# Side-chain preferences of a nanobody against ribosomal protein uL22

A helical protein surface poses a mixed chemical problem: nonpolar side chains lie among charged ones, and a binder must cover the former without stranding the latter away from water. Here that surface belongs to the bacterial large ribosomal subunit protein uL22, and the binder is a nanobody. Every structure and every effect on binding described below is computed rather than measured.

Target sequence: MQMQARYIPSEYRALYRYARISPRKARLVVDVVRNKQVDEALAILSTMPHRAARMVEKVIASALANAIDQQEPDPKKLHVVKIWVDEGPRLKRLRPISRGMATIIQRRMCHIGVHLGYPERG

Starting nanobody: EVQLVESGGGLVQPGGSLTLSCAASGSVGFLLYMAWYRQAPGKKRELVAGIDIFGSTDYADSVKGRFTISRDNAKNSVYLQMNSLRAEDTAVYYCAVGFHYLPIPEHWGQGTLVTVSS

Co-folded model of the target and the binder:
């Protein structure tokens, strides 16, 4: 690790891969917190009953832990400057329908990414 | 899979002080909430003090001004400085942590006994 005089990045990142939630449900939650200050975002997520909200909360918390580790002077004032959902792989599952018969269903997954930083001025 | 190890409990005289420590290990990278609870014999477990990842604290009314919670994010540890101890503070003290911003404990330690008596 270099300890010479260099600046510390103002953008902090995390990625939650293979989240067991559909991309559509995850995007609903992600859209609510995009561009919010991080404390407001966590407060909003904490009131939401969706499983996706717990997952978005975790990815934001991971990025925030990275910010604290990198000695961010005011972590509470960071904003959700980028947040997105990528479609992940699908899992095939057998679902019983009647007496020894089953159908194949697909369970969706997604990847949720976040960058915390400060909004640009101007 | 989070493991919590409390320490610092013991016997102390009224007016005395103790510092409780709790170190979290395992899958600990996302602790949004850390807290101390206590349970006296025959009583329900109650919150003593909580602290969020930003350092914002909450205290039970009965301990305000006497107890101070703090956390060290690098060590994944939470501390409770207990001053001016009273007999009513006698209880088993539990470390609690959560991965949810709401102050809802998800993992508990096994507890450490604090006895305040002459």
């Amino acid at each position: 690790m270099q300890m010479q005089a260099r600046y510390i990045p103002s953008e902090y990142r995390a990625l939650y891969r293979y989240a067991r939630i559909s991309p559509r449900k995850a995007r609903l939650v992600v859209d609510v917190v995009r561009n919010k200050q991080v404390d407001e975002a966590l407060a909003i997520l904490s009131t939401m009953p969706h499983r996706a909200a717990r997952m978005v909360e975790k990815v934001i918390a991971s990025a925030l832990a990275n910010a604290i580790d990198q000695q961010e002077p005011d972590p509470k004032k960071l904003h959700v400057v980028k947040i997105w959902v990528d479609e992940g792989p699908r899992l095939k599952r057998l679902r019983p329908i009647s007496r020894g018969m089953a159908t194949i269903i697909q369970r969706r997954m997604c990847h949720i990414g976040v960058h915390l930083g400060y909004p640009e001025r101007g | 899979e989070v493991q919590l190890v409390e320490s610092g409990g013991g016997l102390v005289q009224p007016g005395g002080s103790l510092t409780l420590s709790c170190a979290a290990s395992g899958s600990v990278g996302f602790l949004l909430y850390m807290a101390w609870y206590r349970q006296a014999p025959g009583k329900k477990r109650e919150l003593v003090a909580g602290i969020d990842i930003f350092g914002s604290t909450d205290y039970a009314d009965s301990v305000k001004g006497r107890f101070t919670i703090s956390r060290d994010n690098a060590k994944n540890s939470v501390y409770l400085q207990m001053n001016s101890l009273r007999a009513e503070d006698t209880a088993v003290y539990y470390c609690a942590v959560g991965f949810h911003y709401l102050p809802i404990p998800e993992h508990w330690g096994q507890g450490t006994l604090v006895t305040v008596s002459s």

Numbering runs sequentially along each chain and follows no antibody scheme. Edits are always to the nanobody, and each mutant is built on and compared with the working design, the best one so far.

## Across the CDR loops

The first mutant combines L32V in CDR1, F54Q in CDR2 and Y101A in CDR3. The starting design cannot be placed reliably on the target, so what the old residues touch is unknown. Computed binding goes down. The mutant's placement is also uncertain; all three edits remove nonpolar surface, but none can be blamed individually.

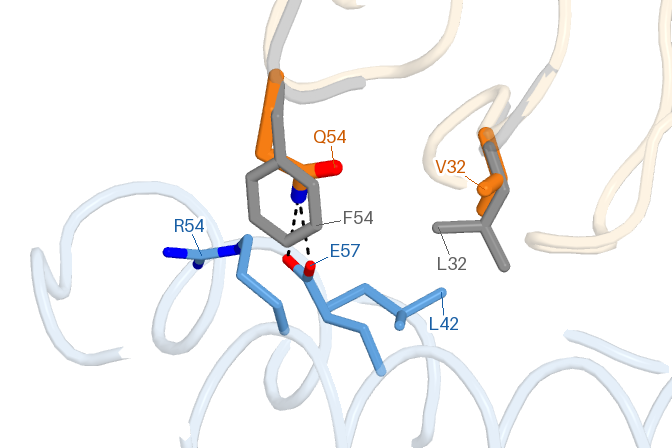
F54Q and L32V, with the old binder laid onto the new pose, old side chains in gray, new ones in orange and target L42, R54 and E57 in blue. In every panel, a dashed line is a polar contact in that particular model; a bond that most other predictions lack is treated as absent in the text.

At the same three positions, the next mutant carries L32F, F54L and Y101K. It comes out behind in the prediction. Again no dependable pose emerges, so contacts offer no explanation.

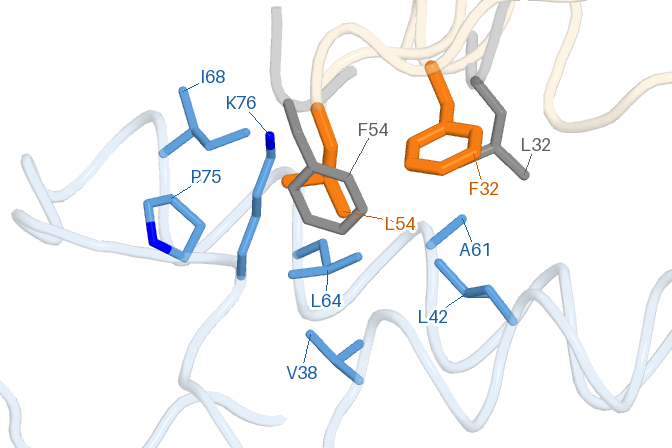
F54L and L32F, shown with target residues including V38, L42, A61 and L64.

F54Q alone exchanges an aromatic ring for a polar amide. The edit is predicted to be damaging. Although the complex remains ill defined, this suggests that the phenylalanine contributes something.

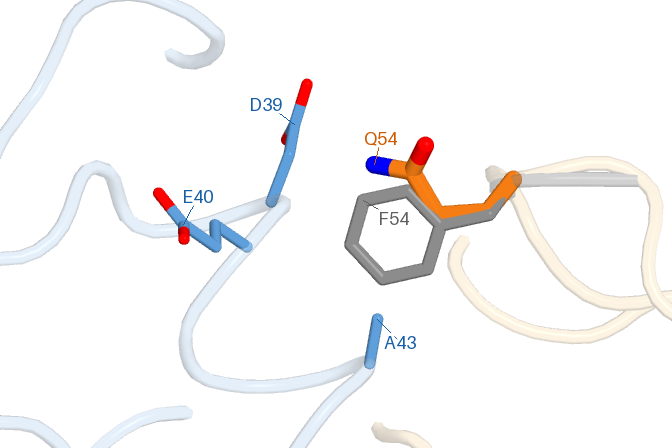
F54Q with target D39, E40 and A43, the old binder laid onto the new pose.

F54M replaces the same ring with a flexible nonpolar chain. The modelled interaction gets weaker. There is still no trustworthy pose, but hydrophobicity alone seems insufficient at this position.

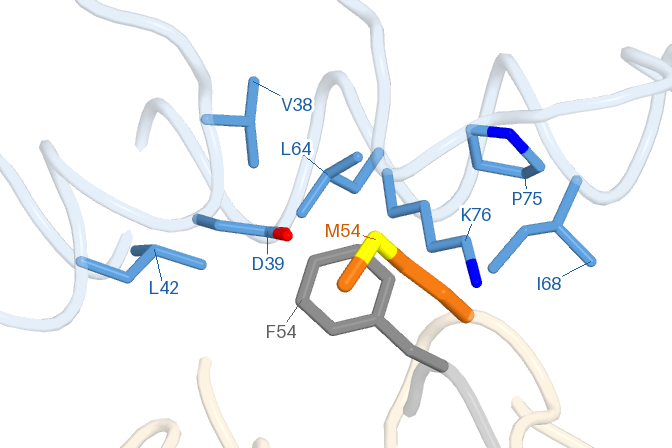
F54M, shown with target residues including V38, L42, L64 and P75.

Another mutant joins I53V and F54W in CDR2 with Y101V in CDR3, enlarging one side chain and shrinking two. It is inferior by the score. With its placement unresolved, the cause stays open, and the starting sequence remains the working design.

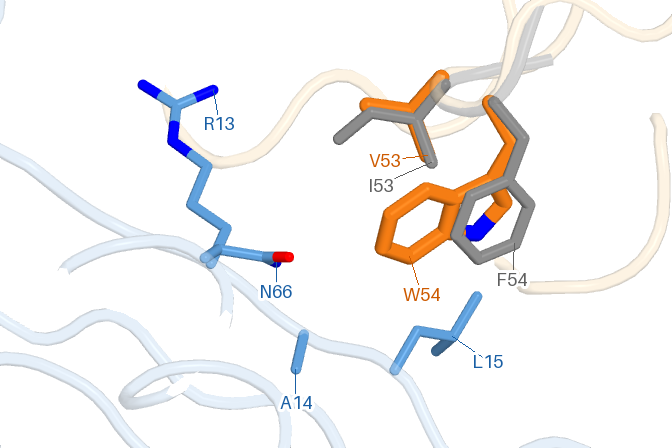
F54W and I53V with target R13, A14, L15 and N66, the old binder laid onto the new pose.

## CDR3 and CDR2 against the target helices

H100R replaces a CDR3 histidine, whose partners are unknown, with a longer, positively charged residue. Computed binding goes up, and the edit is kept. The nanobody now adopts a well-defined pose, in which R100 hydrogen-bonds to the backbone of target S46 and lies against target R54. Arginine's reach and hydrogen-bond donors probably outweigh the repulsion between the two positive charges.

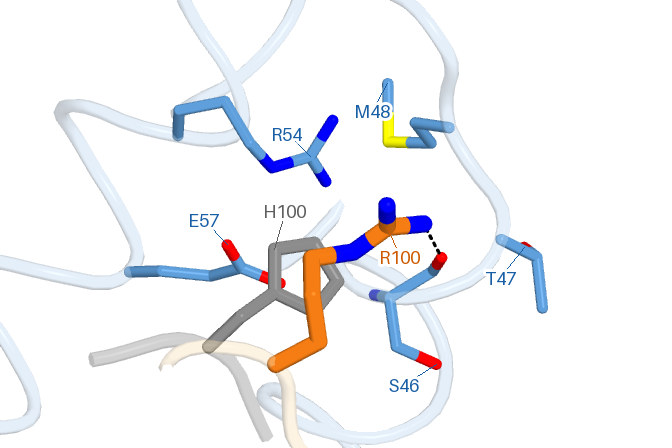
H100R, shown with target residues including S46, R54 and E57.

I53Y, F54E and R100V are then made together. In the working design, I53 touches target L64, F54 nestles among target V38, D39, L42, L64, P75 and K76, and R100 meets target S46 and R54. The mutant falls far behind in the prediction, and the defined pose is lost. A carboxylate in a largely nonpolar pocket, the missing arginine hydrogen bond and the bulk of tyrosine could each contribute.

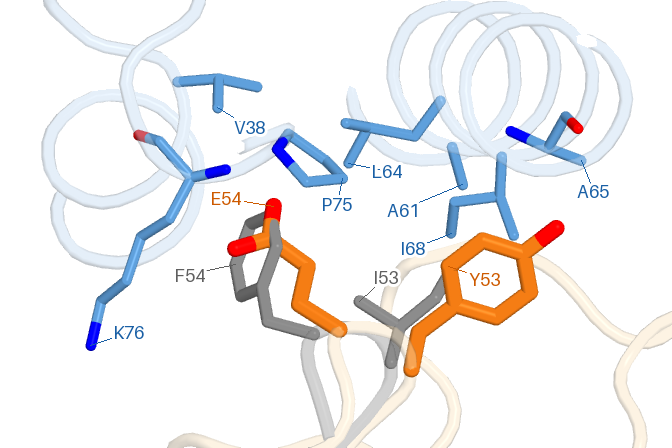
F54E and I53Y, with the mutant laid onto the earlier pose near target residues including V38, L64 and I68.

L102K puts a charge on a CDR3 position where leucine rests against target S46. The edit is predicted to be advantageous and joins the working design. Lysine touches the same serine, so the contacts do not explain the gain; a polar residue may simply suit this peripheral position better.

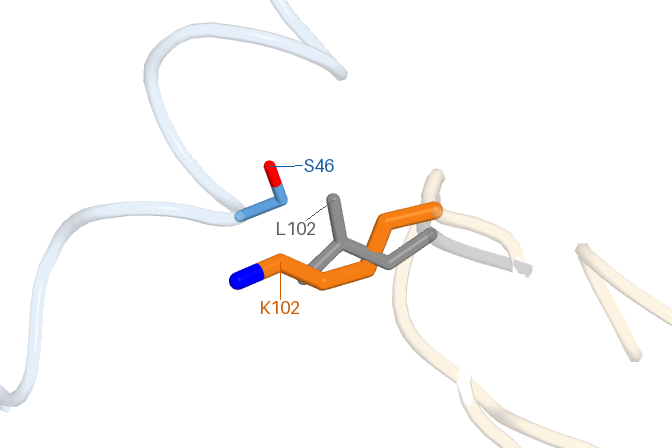
L102K beside target S46.

F54W, now on its own, enlarges the ring seated among target V38, L42, L64 and their neighbours. Computed binding drops sharply. The nanobody can no longer be placed with confidence, plausibly because an indole is too large for the pocket that holds the phenyl ring.

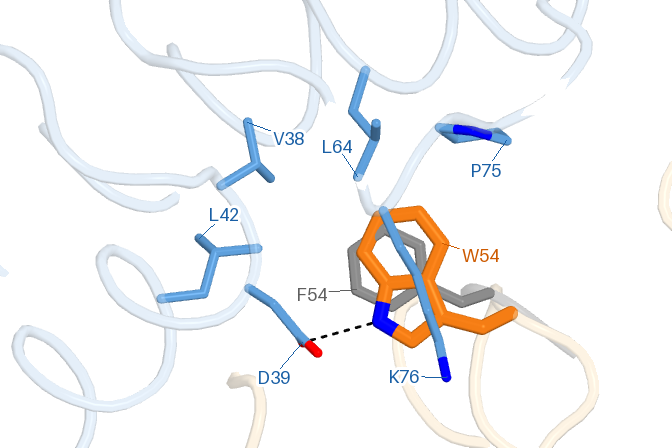
F54W with target V38, D39, L42, L64, P75 and K76.

## Position 30 in CDR1 and position 99 in CDR3

F30V shrinks a CDR1 side chain that lies on target A61 and A65. The modelled interaction gets much stronger, and V30 is carried forward. Valine touches the same two alanines, which sit one helical turn apart. A compact side chain probably covers this patch while letting the rest of the nanobody settle more easily.

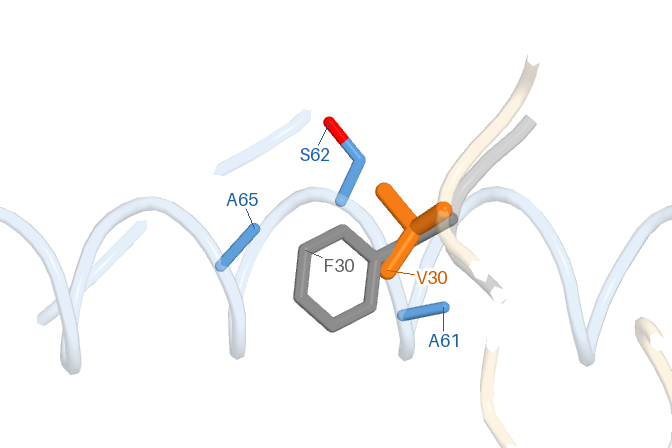
F30V with target A61, S62 and A65.

F99E substitutes an acid for a CDR3 ring that only grazes target E57. Computed binding is essentially unchanged, and the working design keeps F99. The glutamate also just brushes E57. Elsewhere, nanobody S56 gains a hydrogen bond to target K76 and nanobody R100 a salt bridge with target E57, so new polar contacts do not guarantee a predicted gain.

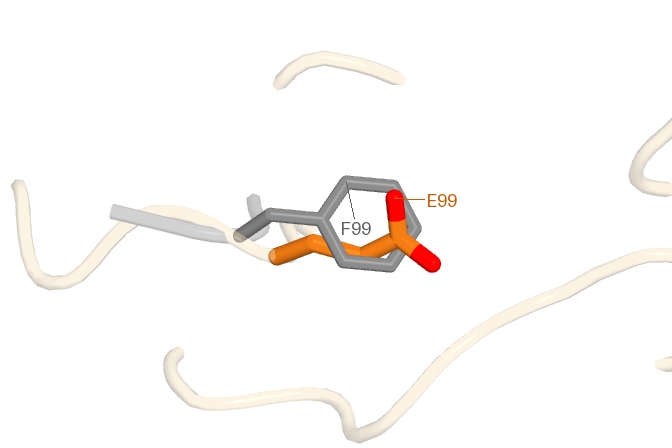
F99E, with no target residue close enough to be drawn.

V30R places a long, charged side chain where valine covers target A61 and A65. This mutant is far inferior by the score. Arginine still touches both alanines, while nanobody L32 gains contact with target L42 and nanobody I53 loses contact with target I68. The alanine side chains cannot compensate a charge, and the added bulk may shift the neighbouring loop.

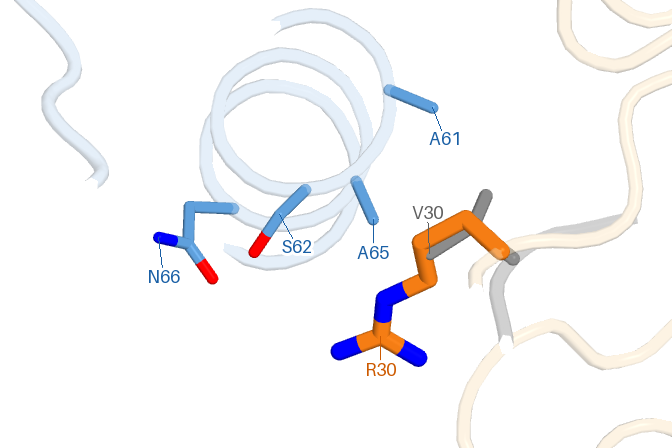
V30R with target A61, S62, A65 and N66.

## The aromatic residues beside target L42

F54Y adds a hydroxyl to the ring surrounded by target V38, D39, L42, L64, P75 and K76. The modelled interaction weakens. Tyrosine hydrogen-bonds to D39 and retains the other neighbours except V38 and L42. The hydroxyl apparently draws the ring away from those nonpolar residues, at a cost the new bond does not repay, even with nanobody I53 now reaching target A65.

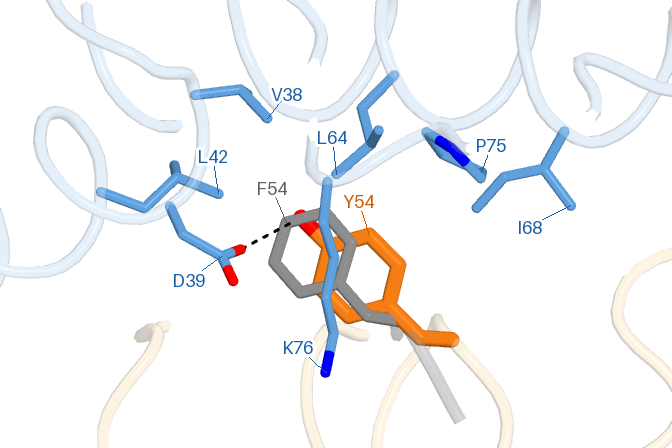
F54Y, shown with target residues including V38, D39, L42 and L64.

Y101N removes a CDR3 ring that covers target L42 and A43, at a residue whose backbone hydrogen-bonds to target S46. The edit is predicted to be severely damaging. No reliable pose remains. Asparagine could in principle make the same backbone bond, so the lost aromatic packing is the likelier cause.

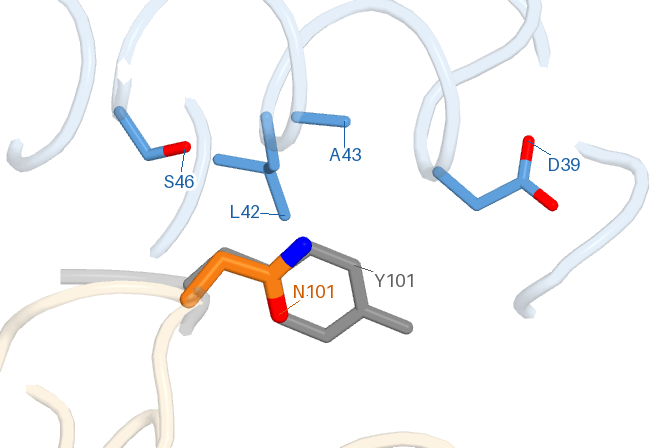
Y101N with target D39, L42, A43 and S46.

## The CDR3 flanks and CDR1

G98S, F99E and P103R alter CDR3 together. Neither G98 nor P103 touches the target consistently, and F99 only skims target E57. The mutant comes out ahead in the prediction and becomes the working design. The new residues engage the target no more than the old, but target E57 gains packing from nanobody L32, a salt bridge with R100 and a hydrogen bond from the backbone of Y101. This suggests an indirect effect on loop shape. No single edit can be credited, and F99E alone forms the same salt bridge without a predicted benefit.

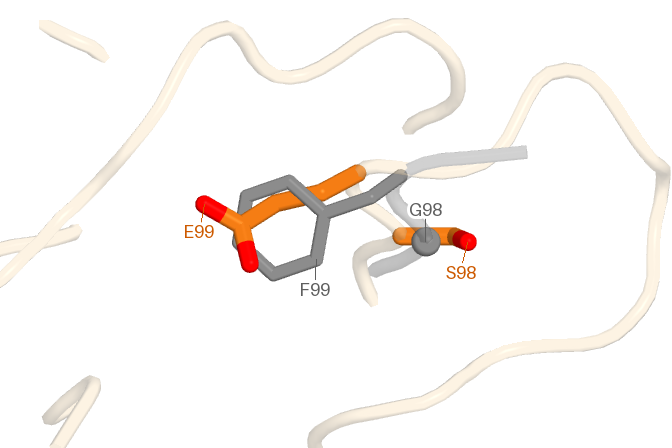
F99E and G98S, with no target residue near enough to be drawn.

V30I adds one carbon to the side chain resting on target A61 and A65. The edit is predicted to be tolerated, with no clear gain, so valine stays. Isoleucine touches the same pair, consistent with a patch that accepts either β-branched aliphatic residue.

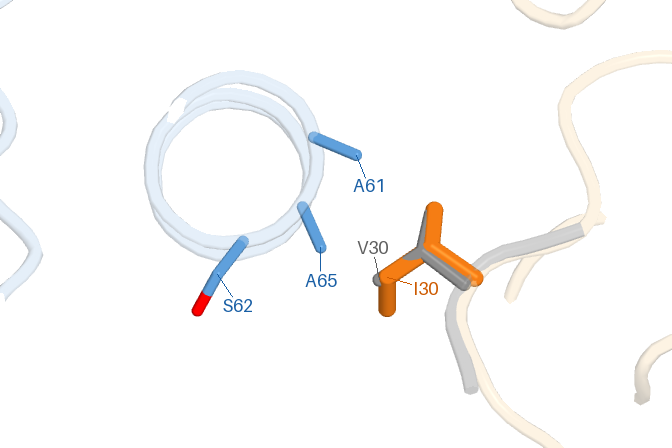
V30I with target A61, S62 and A65.

K102S shortens and neutralizes a lysine that by now makes only glancing contact with target S46. Computed binding holds about level, and lysine is retained. Serine has no persistent partner on the target, which suggests that the earlier gain here owes more to removing leucine than to adding a charge.

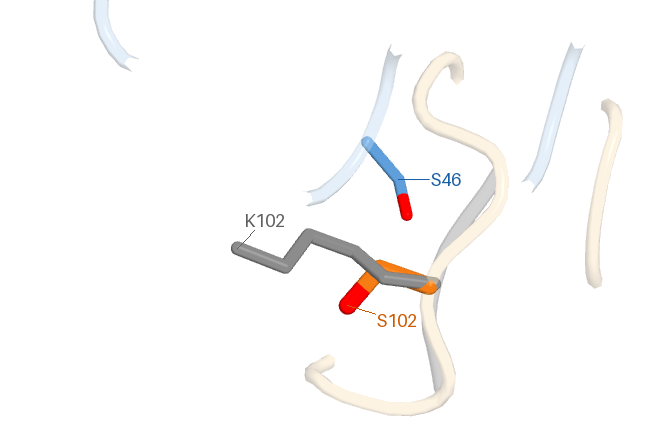
K102S, shown with target S46.

## The interface as a whole

The best design carries F30V, G98S, F99E, H100R, L102K and P103R. It comes out far ahead of the starting nanobody in the prediction, and its interface is modelled with confidence.

Final nanobody: EVQLVESGGGLVQPGGSLTLSCAASGSVGVLLYMAWYRQAPGKKRELVAGIDIFGSTDYADSVKGRFTISRDNAKNSVYLQMNSLRAEDTAVYYCAVSERYKRIPEHWGQGTLVTVSS

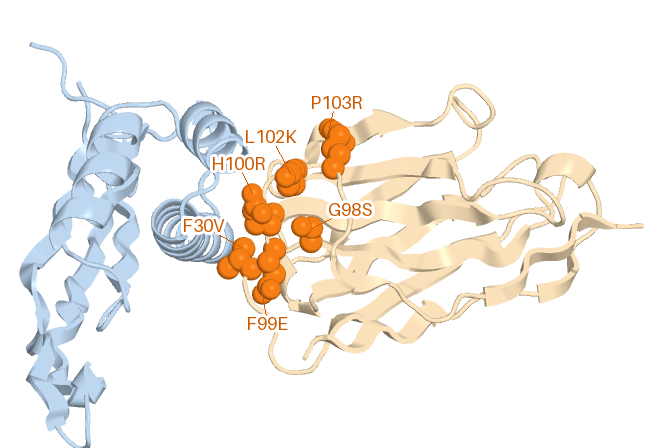
The whole final complex, with the target in pale blue, the nanobody in pale orange and the side chains that differ from the start as orange spheres.

The predictions favor two aromatic anchors. Nanobody position 54 needs phenylalanine in the pocket formed by target V38, D39, L42, L64, P75 and K76; glutamine, methionine, tyrosine and tryptophan all fare worse. Position 101 favors tyrosine, whose ring covers target L42 and A43, far above asparagine. Next to it, arginine is preferred at 100, where it reaches the backbone of target S46 and pairs with target E57.

At position 30, the predictions favor valine or isoleucine over target A61 and A65, and argue against side chains as large as phenylalanine or arginine. Supporting contacts, not tested individually, come from nanobody L32 on target E57 and A61, I53 on target L64 and I68, and framework N73 on target I68. Position 102 suits a polar residue, either lysine or serine, while S98, E99 and R103 are favored as a set. The changes to avoid are added bulk or charge where a nonpolar side chain already fits, and hydrogen bonds gained at the expense of that fit.